User: An aspartate sits beside a patch of leucines, isoleucines and valines on this target, an excisionase-family DNA binding domain-containing protein from Vogesella. What suits that surface?

The target: MSEQEFVTTRQAAEVIGVSYTTIQRMVEQGLLKAWKTTGGHRRISRASLNAYITGKASRKLRSQLLVYHVEKQEEKRQQLAQMLEAWKLPLQVRAFNDGISALVAIGQERPDVLIIDLLMPGVSAFDLLQLLQQPEHPLEGIDIVLTSDMDNDMVQQWASLPANVVFYGYPLPQQQMQGYFQAKAQML

The starting 64-residue minibinder: MTKEERLEKIESLIENVQFLKFLLVFYYKKEGGNSPNAKQIMEAFKKAVKELVTEIVKFFEQKE

Folding the sequences together gives this model.
């Protein structure tokens, strides 16, 4: 069973230890984020469930995706910012020129998506992937976008990427990335 | 700030301190305590711990 971005109402009720009806009330109150499938079944955001469990859901769910972009080169930071803005999606972007500063900021406010270049000084792609493999790693619930100028062959020398990690090589595939962020934004 | 609001802040600070401890242990094991990464995280950790202690003291000094 791998429910990457959502759970059913029953699964949420089991995790929290409450009734199905209580889950429905929590959704109506904005404590949990949910939507309905075409079959009429309710899907509950795993991120909102995790936030409730950690005691962080009591005030509000975000109306915009919080995106951290870690890139040392100012030109590349500006390029991605312009590309993301052009899509007119509900995204709030924070840019960092340093990987450790971005990781520290996660402890203060967790993003929905972290975009980081594989050759980021200070925090290599290897470091990030090792952190993701740790028991109870601190990046749970964060989707990761890896970018690289490097040949795809070098990336393929690693094991399969975790399910919450996607890779885009330069030149960045605008339509694929737009689709990725559109899907994430629909889950707000 | 109410006492309940201060407790919520304290809980958030505890979570941040635990997060920074995890990062610190990771980089200390990987690169040693003199690495620039470990030093940068240590400074953030110290700051977070100081803030946590400050809020705990305020909680016990606060009426009701």

Model: That aspartate is the target's Asp127, and the binder faces the site with two helices. Structures, and any gain, loss or preservation of binding, are computed rather than measured. Mutations are always in the binder, and the residues they touch are the target's. Each candidate is built on, and compared with, the incumbent, the best design so far.

User: On the first helix, Asn16 touches Gly107, Leu20 touches Val104 and Lys30 salt-bridges Asp127. On the second, Asn37 meets Ile100 and hydrogen-bonds to Gly122's backbone. After Asn16His+Leu20Val+Lys30His+Asn37Asp, is binding more or less avid?

Model: Far less avid, the prediction says. No reliable pose emerges, but giving up a positive charge and adding a negative one near Asp127 may hurt.

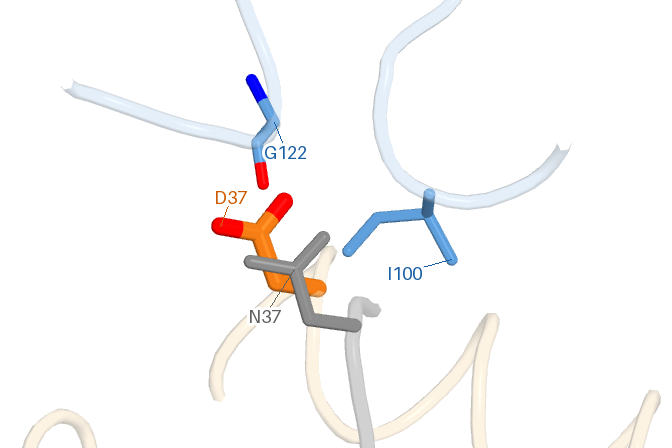
Asn37Asp beside Ile100 and Gly122, with the old side chain gray, the new one orange and target residues blue. Throughout, dashed lines are the polar contacts of just the one model drawn; the text follows the consensus of the predictions, so the two can differ.

User: Glu15 has no steady partner, Phe26 lies against Asp127, Gln130 and Leu131, and Ala44 touches Val104. Does Glu15Gln+Phe26Met+Asn37Gln+Ala44His leave binding unchanged?

Model: No, predicted binding goes down, and the pose is uncertain. Losing the ring at 26 or crowding Val104 could be responsible.

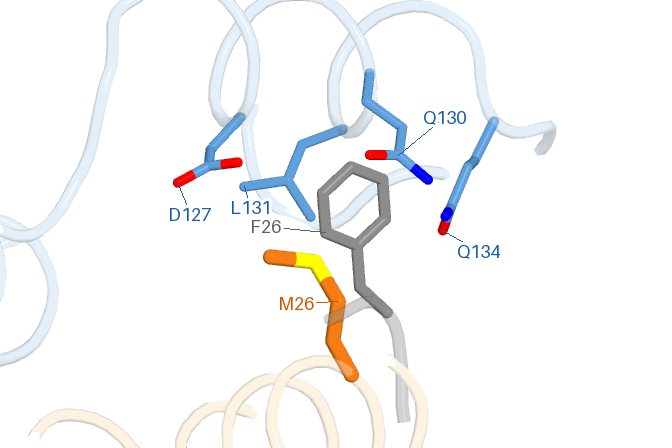
Phe26Met with Asp127, Gln130 and Leu131.

User: Phe22 contacts Leu131, Gln134 and Pro138. How's binding affected by Glu15Gln+Phe22Tyr?

Model: It isn't, really, in the model, so the incumbent stays. Gln15 grazes Lys56, and Tyr22 keeps Leu131 and Pro138, suggesting that either ring serves.

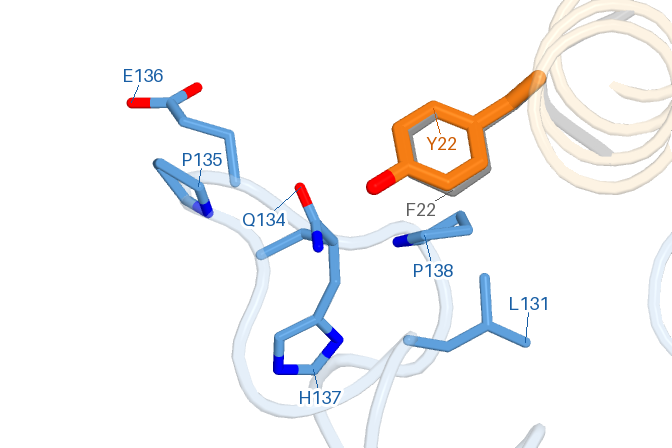
Phe22Tyr near Leu131 and Pro138, with the old binder laid onto the new pose.

User: Tyr27 touches Ile100 and hydrogen-bonds to Asp127, and Ile41 also touches Ile100. Does Glu15Pro+Phe22Asn+Tyr27Ile+Ile41Val disrupt association?

Model: Yes, predicted association is severely disrupted, with no trustworthy pose. Two rings disappear, and proline probably strains the first helix.

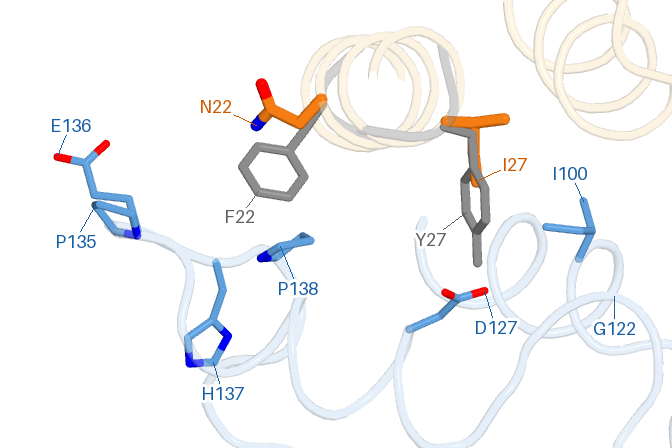
Tyr27Ile and Phe22Asn near Ile100, Asp127 and Pro138, with the variant laid onto the earlier pose.

User: Phe19 nestles among Leu103, Ile106, Gly107 and Pro138. Is Phe19Asn+Lys30Glu+Asn37Ser+Ala44Ile an upgrade?

Model: No, a large predicted downgrade. Placement is unreliable, but asparagine likely underfills that nonpolar pocket, and Glu30 could repel Asp127.

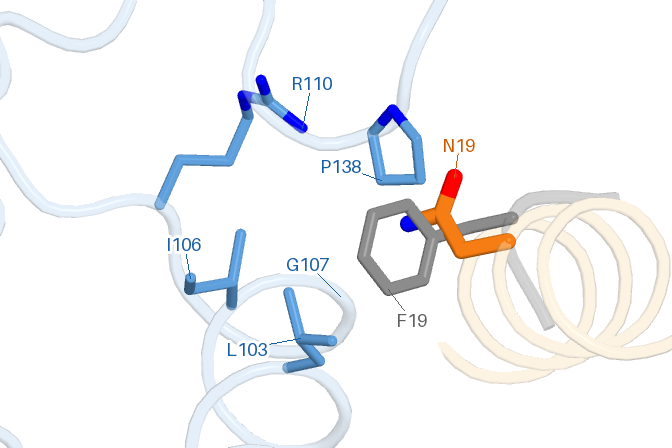
Phe19Asn with Leu103, Ile106, Gly107 and Pro138.

User: Gln40 touches Ile100 and hydrogen-bonds to Asp98 and Ser101. True or false: Asn16Gln+Gln40Glu binds less tightly than the incumbent.

Model: True, it is predicted to bind less tightly. The pose is unresolved, though glutamate would plausibly put a like charge beside Asp98.

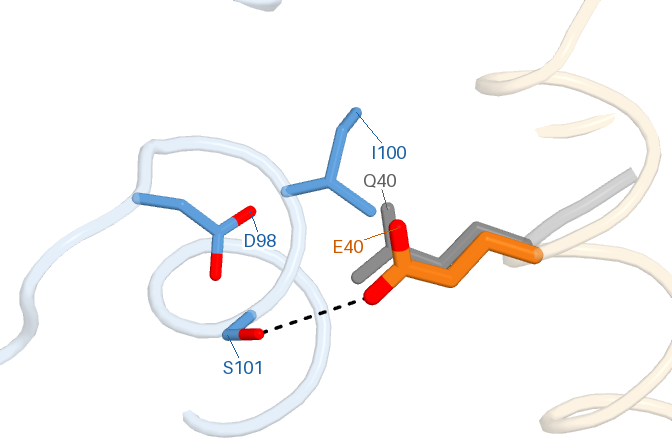
Gln40Glu with Asp98, Ile100 and Ser101.

User: Phe19 and Phe22 both touch Pro138. After Phe19Met+Phe22Met, is binding more or less avid?

Model: Much less avid, as computed, and no dependable pose appears. Methionine is hydrophobic too, so at least one position probably needs a flat, rigid ring.

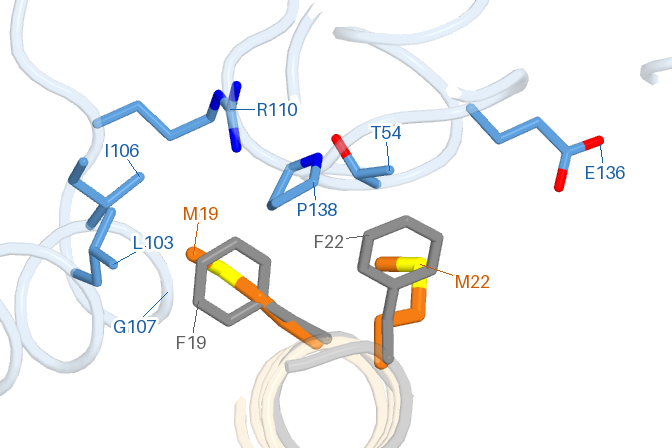
Phe19Met and Phe22Met near Leu103, Ile106 and Pro138.

User: Does Phe19Tyr+Phe22Tyr+Tyr27Phe+Asn37Ser, which alters that same pair and two neighbors of Ile100, leave binding unchanged?

Model: No, predicted binding goes up, and this becomes the incumbent. Tyr19 keeps its pocket and adds a hydrogen bond to Leu103's backbone, while Tyr22 preserves the old contacts. Phe27 loses the Asp127 hydrogen bond but reaches Leu103, and Ser37 touches Ile100 without bonding to Gly122. Retaining the rings while relocating hydroxyls may improve the fit, though no mutation is isolated.

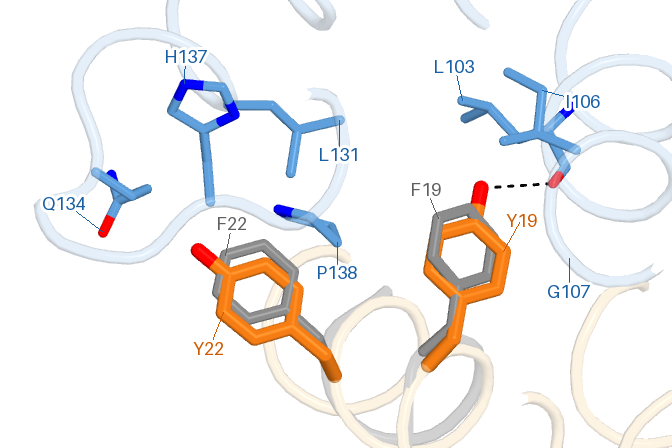
Phe19Tyr and Phe22Tyr with Leu103, Ile106, Leu131 and Pro138.

User: Tyr22 now covers Leu131, Gln134 and Pro138, and Phe27 covers Ile100, Leu103 and Asp127. How's binding affected by Tyr22Asn+Phe27Lys?

Model: Very negatively, according to the prediction, and without a credible pose. Any attraction between lysine and Asp127 apparently cannot repay the loss of two rings.

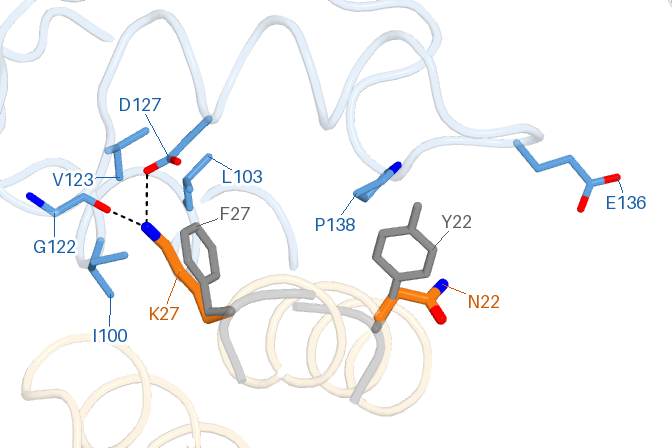
Phe27Lys and Tyr22Asn near Ile100, Leu103, Asp127 and Pro138.

User: Glu15 and Glu31 lack steady partners, and Ile41 rests against Ile100. Does Glu15Tyr+Glu31Gln+Ile41Leu disrupt association?

Model: No, modelled association is promoted, and all three carry forward. Tyr15 hydrogen-bonds to Arg110, Gln31 bonds to Asp127 and Gly122's backbone, and Leu41 keeps Ile100. Elsewhere, Phe26 reaches Gln134, while Lys30 bonds to Gln130 and Ser37 to Gly122's backbone. Glu31 lay near Asp127 in the starting design, so a neutral amide may replace repulsion with hydrogen bonding.

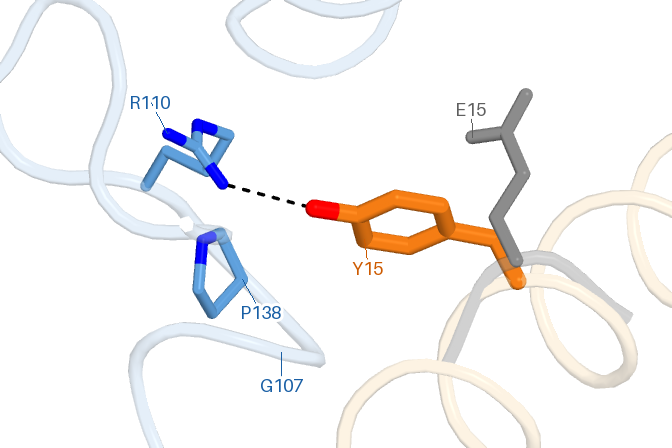
Glu15Tyr with Gly107, Arg110 and Pro138.

User: Leu20 touches Val104, Tyr22 meets Leu131 and Pro138, Phe27 now also reaches Val123, and Lys30 holds Gln130. Is Leu20Asp+Tyr22Phe+Phe27Met+Lys30His an upgrade?

Model: No, a steep computed downgrade, with the pose in doubt. Phenylalanine served at 22 before, so a charge against Val104 and the missing ring at 27 are likelier causes.

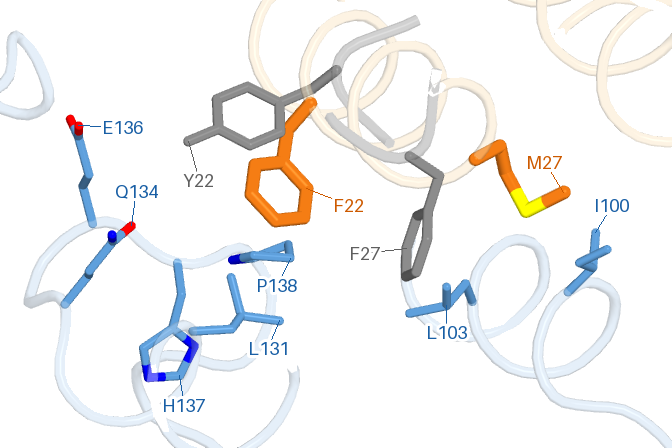
Tyr22Phe and Phe27Met with Ile100, Leu103, Leu131 and Pro138.

User: Asn16 touches Gly107, while Phe27 and Ser37 share Ile100. True or false: Asn16Leu+Phe27Asn+Ser37Glu binds less tightly than the incumbent.

Model: True, far less tightly in the model. No pose is convincing, but Asn27 probably leaves nonpolar surface uncovered, and Glu37 cannot donate serine's hydrogen bond.

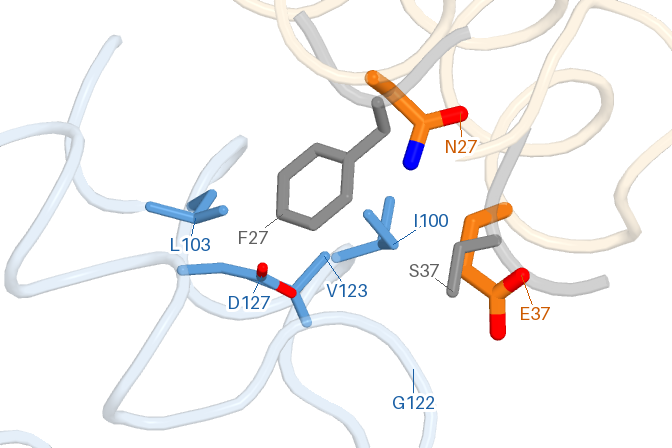
Phe27Asn and Ser37Glu with Ile100, Leu103, Gly122 and Asp127.

User: Phe26 spans Asp127, Gln130, Leu131 and Gln134, and Gln31 bonds to Gly122 and Asp127. After Phe26Leu+Gln31Lys, is binding more or less avid?

Model: Less avid, the model suggests. Leu26 retains only Leu131, and Lys31 trades two hydrogen bonds for a salt bridge with Asp127. That bridge seems insufficient to offset the lost contacts.

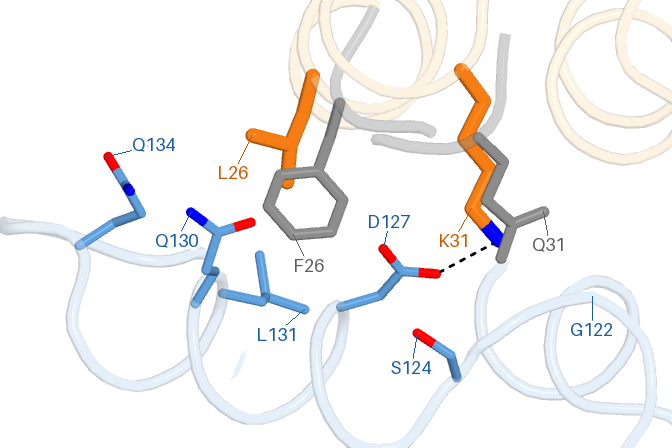
Phe26Leu and Gln31Lys with Gly122, Asp127, Gln130 and Leu131.

User: Tyr15 bonds to Arg110, Phe26 and Phe27 flank Asp127, and Ala44 meets Val104. Does Tyr15Arg+Phe26His+Phe27Ile+Ala44Pro leave binding unchanged?

Model: No, predicted binding falls sharply. Arg15 finds no steady partner, His26 keeps only Leu131, and Ile27 just brushes Val123. Tyr19 gains Leu139, but Gln31 loses its Asp127 bond. Pro44 still meets Val104, though it may distort its helix. The smaller side chains at 26 and 27 likely cover too little.

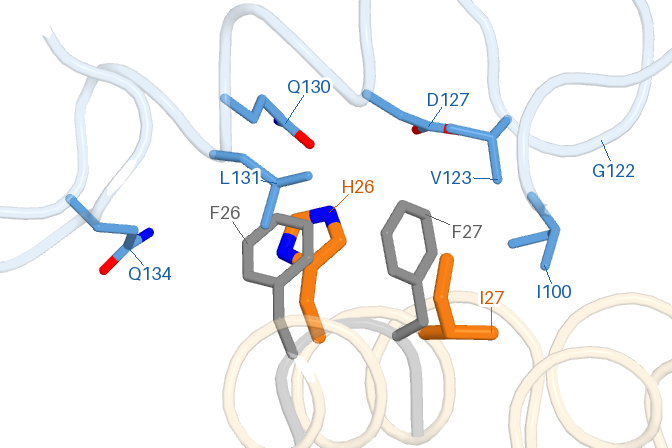
Phe26His and Phe27Ile with Ile100, Val123, Asp127 and Leu131.

User: Leu23 touches Leu103, between Tyr22 on Leu131 and Pro138 and Phe27 on Ile100, Leu103, Val123 and Asp127. Ala44 faces Val104. How's binding affected by Tyr22Glu+Leu23Met+Phe27Tyr+Ala44Ile?

Model: Negatively, by a wide predicted margin. Met23 adds Leu131 and Pro138, and Ile44 keeps Val104, but Glu22 scarcely reaches Pro138, Tyr27 retains only Leu103, and Phe26 loses Gln130. Tyrosine worked at 27 originally, so replacing the ring at 22 with a charge is more suspect.

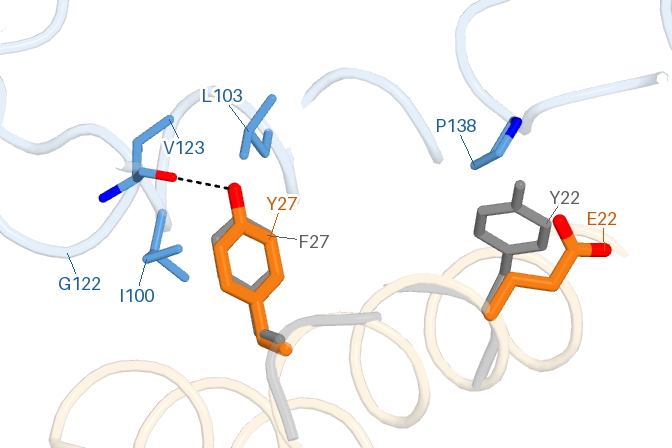
Phe27Tyr and Tyr22Glu near Leu103 and Pro138, with the old binder laid onto the new pose.

User: Lys21 has no steady partner, and Lys30 bonds to Gln130. Does Lys21Arg+Lys30Met disrupt association?

Model: No, computed association is promoted, making this the incumbent. Met30 lies against Phe126 and Gln130, while Arg21 stays unengaged. Tyr15 gains Gly107, and Tyr22 gains His137 and a hydrogen bond to Pro135's backbone. Methionine plausibly extends the hydrophobic contact, although the pair isn't separated.

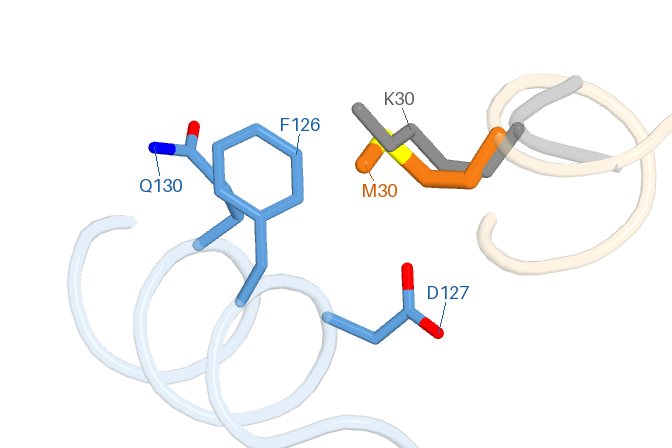
Lys30Met with Phe126, Asp127 and Gln130.

User: Leu23 touches Leu103, and Leu41 touches Ile100. Is Leu23Ala+Leu41Gln an upgrade?

Model: No, a major predicted downgrade, with no secure pose. Shrinking one leucine and making the other polar probably loosens the hydrophobic center.

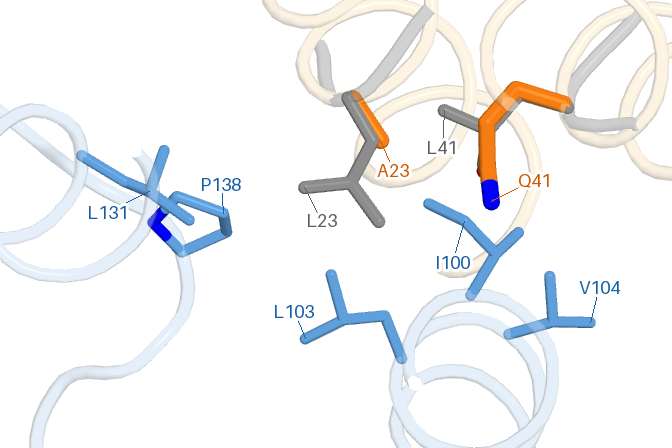
Leu23Ala and Leu41Gln near Ile100 and Leu103, with the variant laid onto the earlier pose.

User: Which design comes out best?

Model: The incumbent that adds Lys21Arg+Lys30Met. It has a confidently modelled interface and is predicted to bind far better than the start.

Its sequence: MTKEERLEKIESLIYNVQYLRYLLVFFYKMQGGNSPSAKQLMEAFKKAVKELVTEIVKFFEQKE

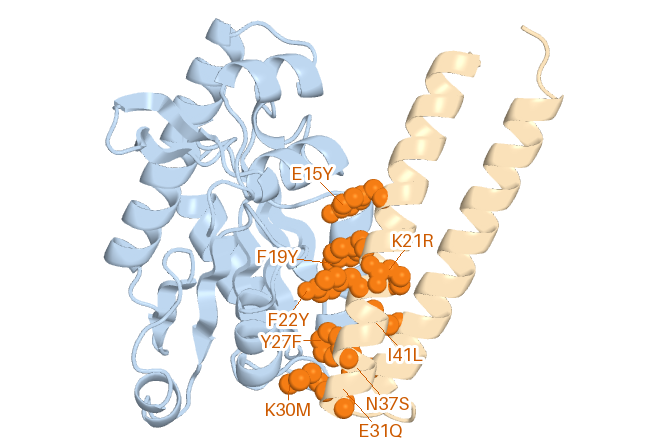
The final complex, target pale blue and binder pale orange, with side chains that differ from the start as orange spheres.

User: What does this target want from a binder?

Model: The predictions favor aromatic rings along the first helix: Tyr19 over Leu103 and Ile106, Tyr22 over Leu131 and Pro138, Phe26 over Gln130 and Leu131, and Phe27 over Ile100 and Val123. Binder leucines at 20, 23 and 41, with a small Ala44, cover the rest of the hydrophobic patch, and Met30 extends it to Phe126.

At the rim, they favor neutral hydrogen bonders: Tyr15 for Arg110, Gln31 for Asp127, Ser37 for Gly122's backbone, and Gln40 for Asp98 and Ser101. They disfavor losing the rings, adding acids near the target's aspartates, placing polar groups against the patch, and putting prolines in the helices. Since the mutations came in groups, each single-position preference remains an inference.